Interviewer: At the centre of this site sits a glycine, leaving a patch of helix with no side chain. The target is an ABM domain-containing protein from a Marinimicrobia bacterium, with this sequence: MHCRITKINHKPDSIDDLLEYLKSVESDVNSIEGLHSVTMVNISETESIAFSEYENEEQMNNAGKKYREIMGGMAQYFSGPPEMSNGDAVWSWSK

The binder is a nanobody that starts as: QVQLQESGGGLVQAGDSLRLSCAASGRTLDDSPMGWFRQAPGKEREFVAGIGWSLTSTHYADFVKGRFTISRDNVKNTVYLQMNSLKPEDTAVYYCAAIKFVPTDNRLKLLEYWGQGTQVTVSS

Folding the sequences together gives this model.
Amino acid sequence: MHCRITKINHKPDSIDDLLEYLKSVESDVNSIEGLHSVTMVNISETESIAFSEYENEEQMNNAGKKYREIMGGMAQYFSGPPEMSNGDAVWSWSK
Amino acid sequence: QVQLQESGGGLVQAGDSLRLSCAASGRTLDDSPMGWFRQAPGKEREFVAGIGWSLTSTHYADFVKGRFTISRDNVKNTVYLQMNSLKPEDTAVYYCAAIKFVPTDNRLKLLEYWGQGTQVTVSS
């Protein structure tokens, strides 16, 4: 599994608008080949982190256009540029 | 570079329909969502509707309440706003916009493109 981590810097009071937007694009998220999961964690009034898991790095790279287009639909709520990193999932556990 | 040109505005009566068009020039836009915004005199610009080129989902402001429909034609690189059951409150300049994120190192640089606007006036 290969993962993307995105830090979203957003305006105060925007989390509900971000979540409403994300609900509106769920079918497009579901259509991304190789995407296994996405979790967004709200850390503060102005910060959230999205964690996504892909089958492999090639599938993550192939999703780049849809990823940027989905991010673009949230841009009106951002207070600064999103920051990204990616890497292999070297340990995973779930019940 | 993206250039956007709106058309289809005009003067109509309450209850009428209008269809706005936004032609995007020349470049592939499959990672640049499009949207409509409006600005009435003395008010701030507000979001109306959004659509992606490679996405199937659409997004609307609450005040639309099913009266407007956003759509696209990928061959013509054109986005449309079908406005039905128009009210005097819908009177505004309607702007087309595109949002593009460009990856740079570990960040996404934001580029915004705006049209010049088209006037919609709804008389009672």

How do they meet?

Designer: The binder's CDR loops gather around the helix carrying that glycine, target Gly72. Everything I say about structures and binding is predicted by computation, and none of it is measured. Numbering runs sequentially along each chain, not by an antibody scheme.

Interviewer: The first trial is I99V, in CDR3, where Ile99 rests against target Gly72. What happens?

Designer: It ranks far higher and becomes the incumbent, the design to beat. Val99 still meets Gly72, while binder Leu55 gains target Lys66 and binder Leu110 gains target Ala75. The shorter side chain may let the loops settle closer to the helix.

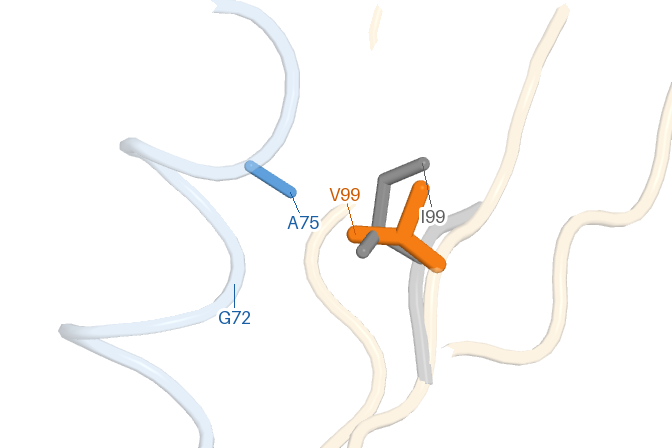
I99V beside target Gly72 and Ala75, with the old side chain gray, the new one orange and target residues blue. Each close-up shows one of several predicted models, with close polar atoms joined by dashes; only those that persist from model to model count as bonds in the text.

Interviewer: What about L55D? In CDR2, Leu55 lies against target Asp28, Lys66, Glu69 and Ile70.

Designer: That is predicted to impair binding severely. No reliable pose emerges, so there are no new contacts to describe. Aspartate probably sacrifices nonpolar packing while putting a negative charge near two acidic residues.

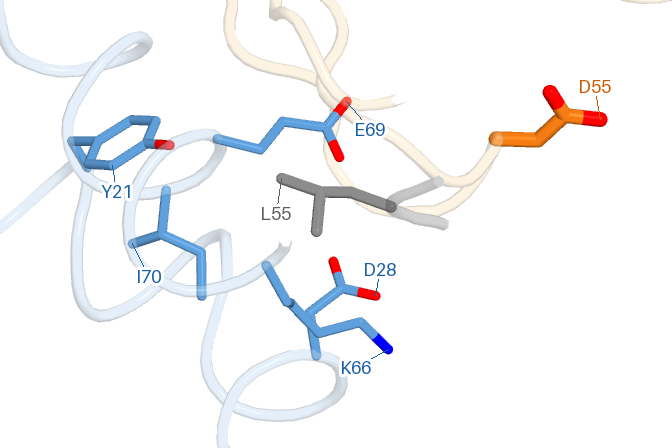
L55D, laid onto the earlier design's pose, with target Tyr21, Asp28, Lys66, Glu69 and Ile70.

Interviewer: And G52L, where the CDR2 glycine only grazes target Glu69?

Designer: It ranks higher and is carried forward. Leu52 packs against Glu69, and binder Pro33 picks up target Gly73, though binder Asp31 slips off target Lys65. Leucine plausibly fills space that glycine leaves empty.

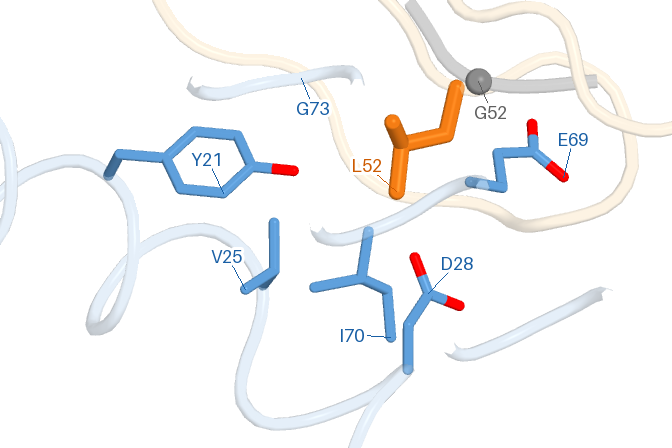
G52L among target Tyr21, Val25, Asp28, Glu69, Ile70 and Gly73.

Interviewer: S32D+P33S changes CDR1. Ser32 hardly reaches target Glu69, while Pro33 contacts Glu69, Gly72 and Gly73. How does the pair fare?

Designer: It is predicted to improve binding, and both substitutions join the incumbent. Asp32 remains marginal to Glu69, and Ser33 keeps only Gly72. In CDR2, Leu52 gains target Ile70 and Leu55 gains a backbone hydrogen bond to Glu69, while Ser54 and Thr56 give up hydrogen bonds. The loops may be seated better, but neither substitution can be credited alone.

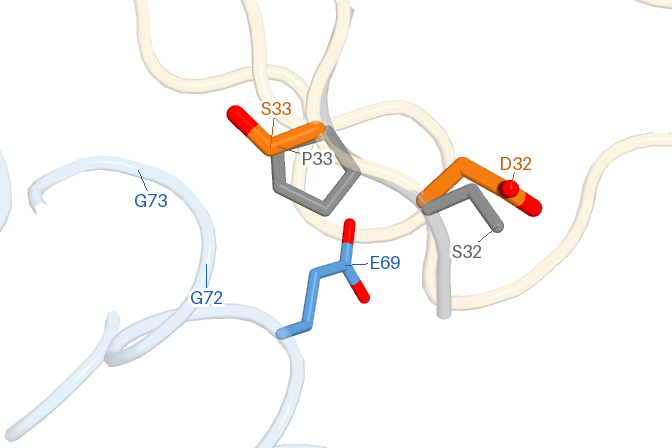
S32D+P33S near target Glu69, Gly72 and Gly73.

Interviewer: In CDR3, Asn106 makes a backbone-to-backbone hydrogen bond with target Met84. What does N106G do?

Designer: The ranking hardly moves, so the incumbent stays. Gly106 makes the same bond, which needs no side chain, and that probably explains the tolerance. Binder Arg107 loses its salt bridge to target Glu83 without evident cost.

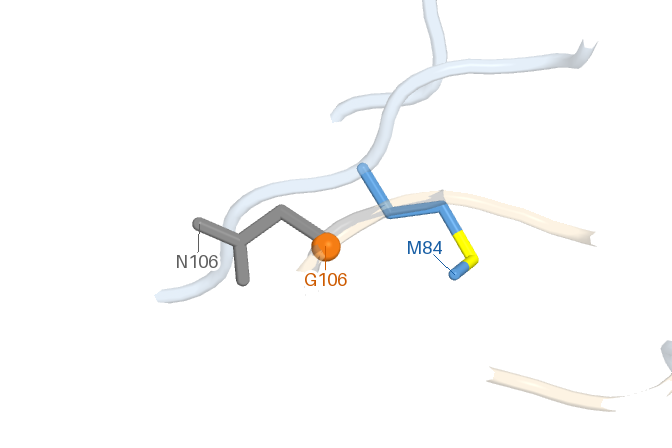
N106G next to target Met84.

Interviewer: Then comes D32G+L108K. Asp32 just brushes target Glu69. Leu108, in CDR3, sits against target Tyr67, Arg68, Met71, Pro82 and Met84, its backbone bonded to that of Pro82.

Designer: This variant ranks far lower. Gly32 still brushes Glu69, but Lys108 retains only Met84, and binder Phe101 and Arg107 also lose packing. I suspect the largely hydrophobic pocket rejects a charged side chain, although the glycine could contribute by loosening CDR1.

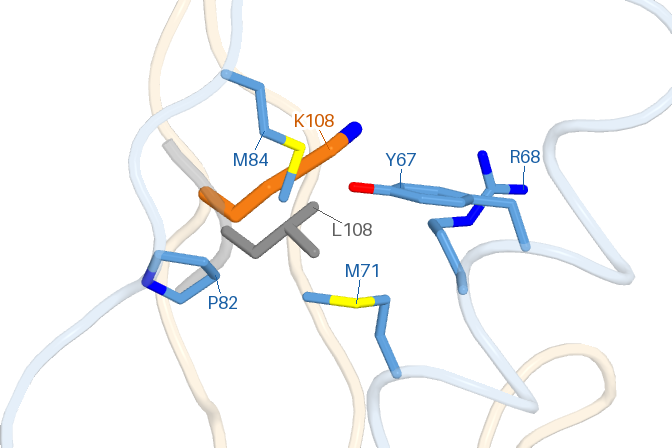
L108K with target Tyr67, Arg68, Met71, Pro82 and Met84.

Interviewer: Binder Ser33 touches target Gly72. How does S33E compare?

Designer: It is predicted to be very harmful. Glu33 touches both Gly72 and Gly73, so its contacts don't explain the drop. One possibility is that a carboxylate is costly to bury against this helix, near target Glu69.

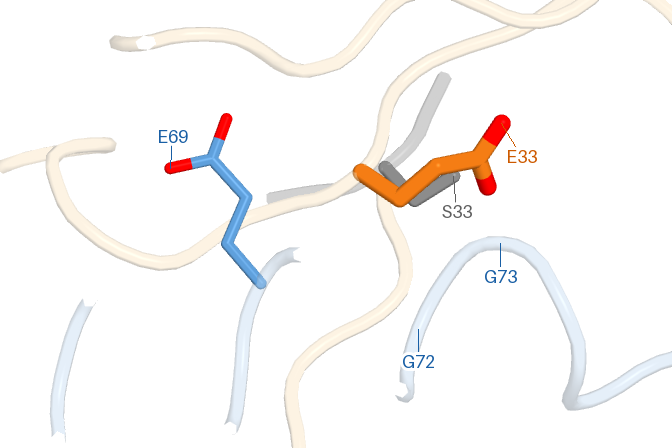
S33E facing target Glu69, Gly72 and Gly73.

Interviewer: And S54T, where the CDR2 serine hydrogen-bonds to target Glu69 through its backbone?

Designer: It ranks about level and is not kept. Thr54 preserves the bond, and its extra methyl group seems to make no difference.

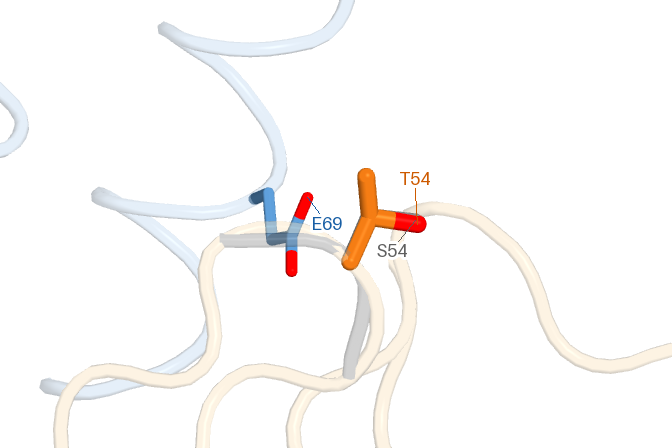
S54T beside target Glu69.

Interviewer: In CDR1, Asp31 leans on target Lys65 and Glu69 and forms a salt bridge with Arg68. What comes of D31I?

Designer: Binding is predicted to be impaired. Ile31 is left with a backbone hydrogen bond to target Lys65. Binder Asp32 takes over the salt bridge that binder Asp30 had with that lysine, and packs against Arg68 and Glu69. This apparently fails to make up for the lost charge pairing with Arg68.

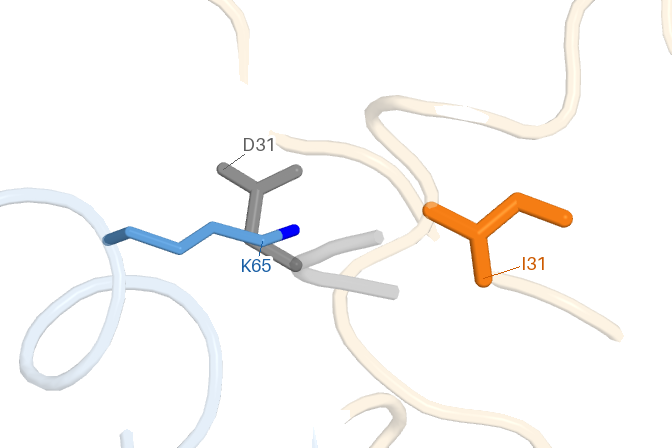
D31I near target Lys65, with the old binder laid onto the new pose.

Interviewer: Consider F101I+R107Y, in CDR3. Phe101 covers target Met71, Gly72, Ala75, Phe78 and Pro82. Arg107 lies along target Pro81 and Glu83, salt-bridging the latter.

Designer: Together they are predicted to be harmless, and the incumbent is unchanged. Ile101 touches only target Arg68 and Gly72, and Tyr107 only Pro81. Neighbours may compensate, since binder Val99 shifts to Ala75 and binder Leu110 reaches Phe78.

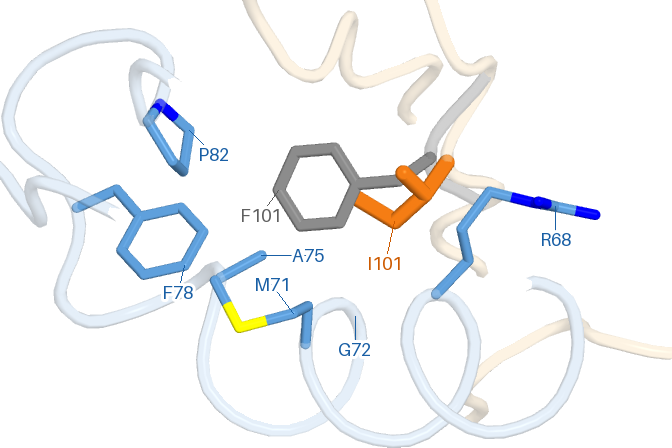
F101I with target Arg68, Met71, Gly72, Ala75, Phe78 and Pro82.

Interviewer: What about S33Y+R107Y, replacing the serine on target Gly72 and the arginine on target Pro81 and Glu83?

Designer: The pair ranks alongside the incumbent and is set aside. Tyr33 contacts Gly72 and Gly73, and Tyr107 keeps Pro81. Since a large ring is accommodated at binder position 33, glutamate's trouble there looks more like charge than size.

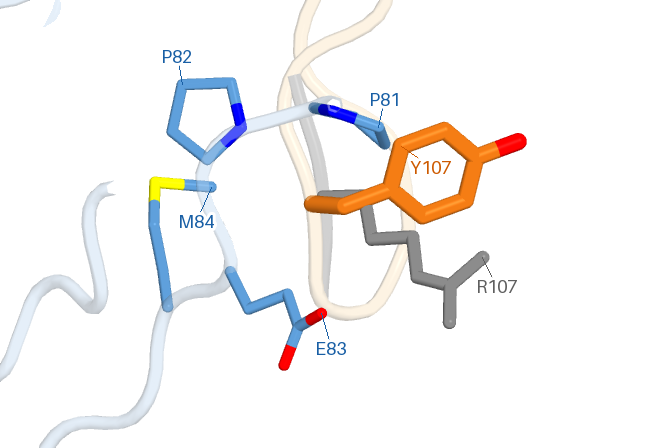
R107Y with target Pro81, Pro82, Glu83 and Met84.

Interviewer: M34V alters a CDR1 residue with no consistent target contact. Does it matter?

Designer: It is predicted to be neutral, so methionine stays. Val34 makes no lasting contact either. Some CDR2 hydrogen bonds to target Asp28 and Glu69 change, seemingly with little net effect.

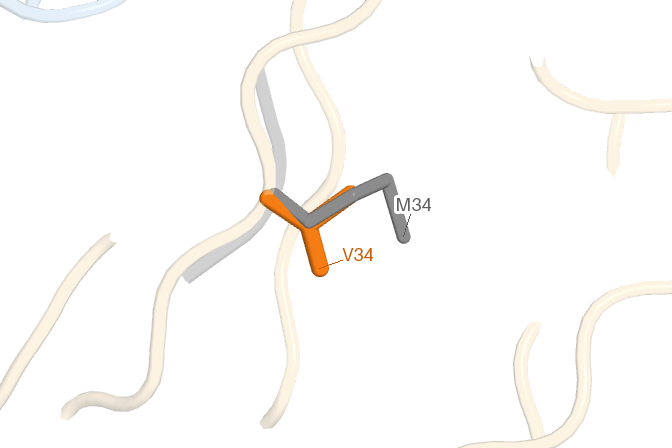
M34V, with no target residue close enough to draw.

Interviewer: Ser57, in CDR2, hydrogen-bonds to target Asp28. How does S57T do?

Designer: It ranks much the same and isn't adopted. Thr57 holds that bond and adds a contact with target Val25, presumably too small a gain to register.

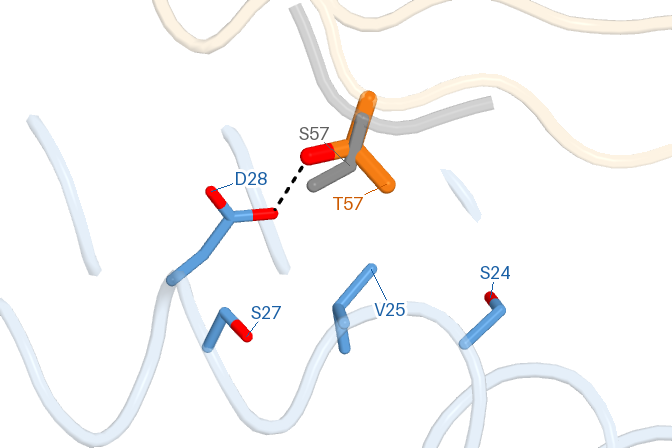
S57T among target Ser24, Val25, Ser27 and Asp28.

Interviewer: And D30Q, where the CDR1 aspartate forms a salt bridge with target Lys65?

Designer: Predicted binding is essentially unchanged, and the incumbent stands. Gln30 loses the bridge and only skims target Glu69. That bridge may be worth little, as is common for charge pairs exposed to water.

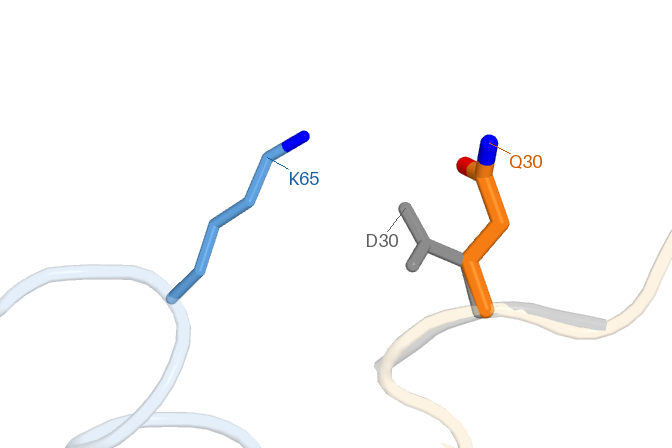
D30Q beside target Lys65.

Interviewer: What does R107Y do alone, given the arginine's packing against target Pro81 and Glu83 and its bridge to Glu83?

Designer: It is predicted to be harmless but no help, and is not retained. Tyr107 lies against both residues without the salt bridge, suggesting that the charge is dispensable.

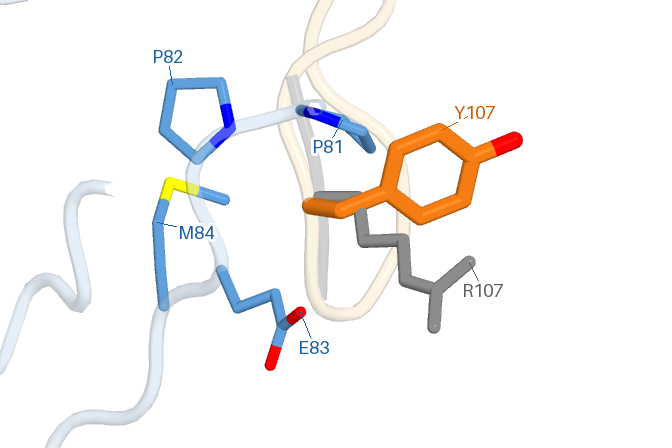
R107Y alongside target Pro81, Pro82, Glu83 and Met84.

Interviewer: How about F101M, replacing the ring that spans target Met71, Gly72, Ala75, Phe78 and Pro82?

Designer: It ranks about even with the incumbent, which stays. Met101 keeps most of those partners, trading Ala75 for target Arg68, while binder Arg107 loses its salt bridge. A flexible hydrophobic chain seems able to stand in for the ring.

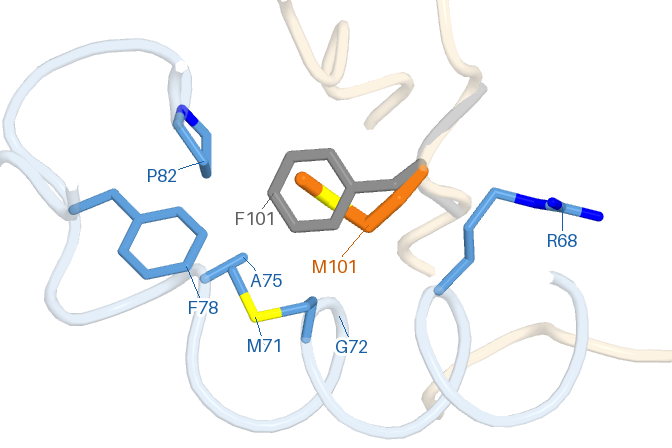
F101M with target Arg68, Met71, Gly72, Ala75, Phe78 and Pro82.

Interviewer: Which design comes out best overall?

Designer: The one carrying S32D+P33S+G52L+I99V. It ranks far higher than the start, and its interface is predicted with confidence. Its sequence is: QVQLQESGGGLVQAGDSLRLSCAASGRTLDDDSMGWFRQAPGKEREFVAGILWSLTSTHYADFVKGRFTISRDNVKNTVYLQMNSLKPEDTAVYYCAAVKFVPTDNRLKLLEYWGQGTQVTVSS

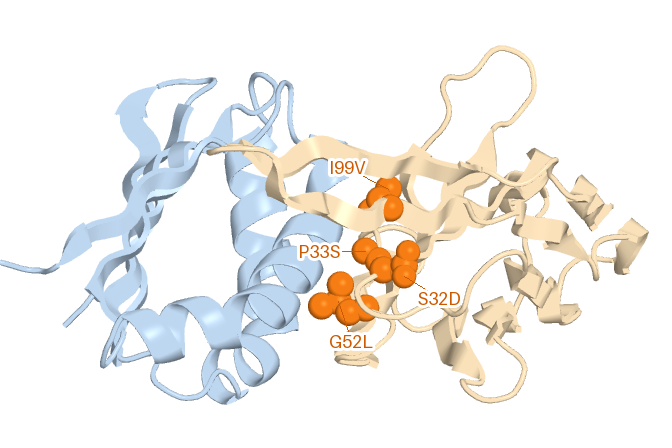
The whole final complex, with the target pale blue, the binder pale orange and side chains that differ from the start as orange spheres.

Interviewer: So what does this target want from a binder?

Designer: The predictions favor a close, uncharged fit against the helix around target Gly72. That means valine rather than isoleucine at binder position 99, and leucines at 52 and 55 over target Glu69 and Ile70. Binder Asp32 and Ser33 are favored as a pair.

In CDR3, they favor keeping Leu108 in the pocket by target Tyr67, Met71 and Met84, though that evidence comes from a double substitution. Binder position 101 accepts each hydrophobic side chain tried. Among the charges, binder Asp31 opposite target Arg68 appears worth preserving, whereas the salt bridges from binder positions 30 and 107 look optional. Binder positions 34, 54, 57 and 106 tolerate the substitutions tried.

What the predictions disfavor is new charge on the packed surfaces: an acidic side chain at binder position 33 or 55, and probably lysine at 108.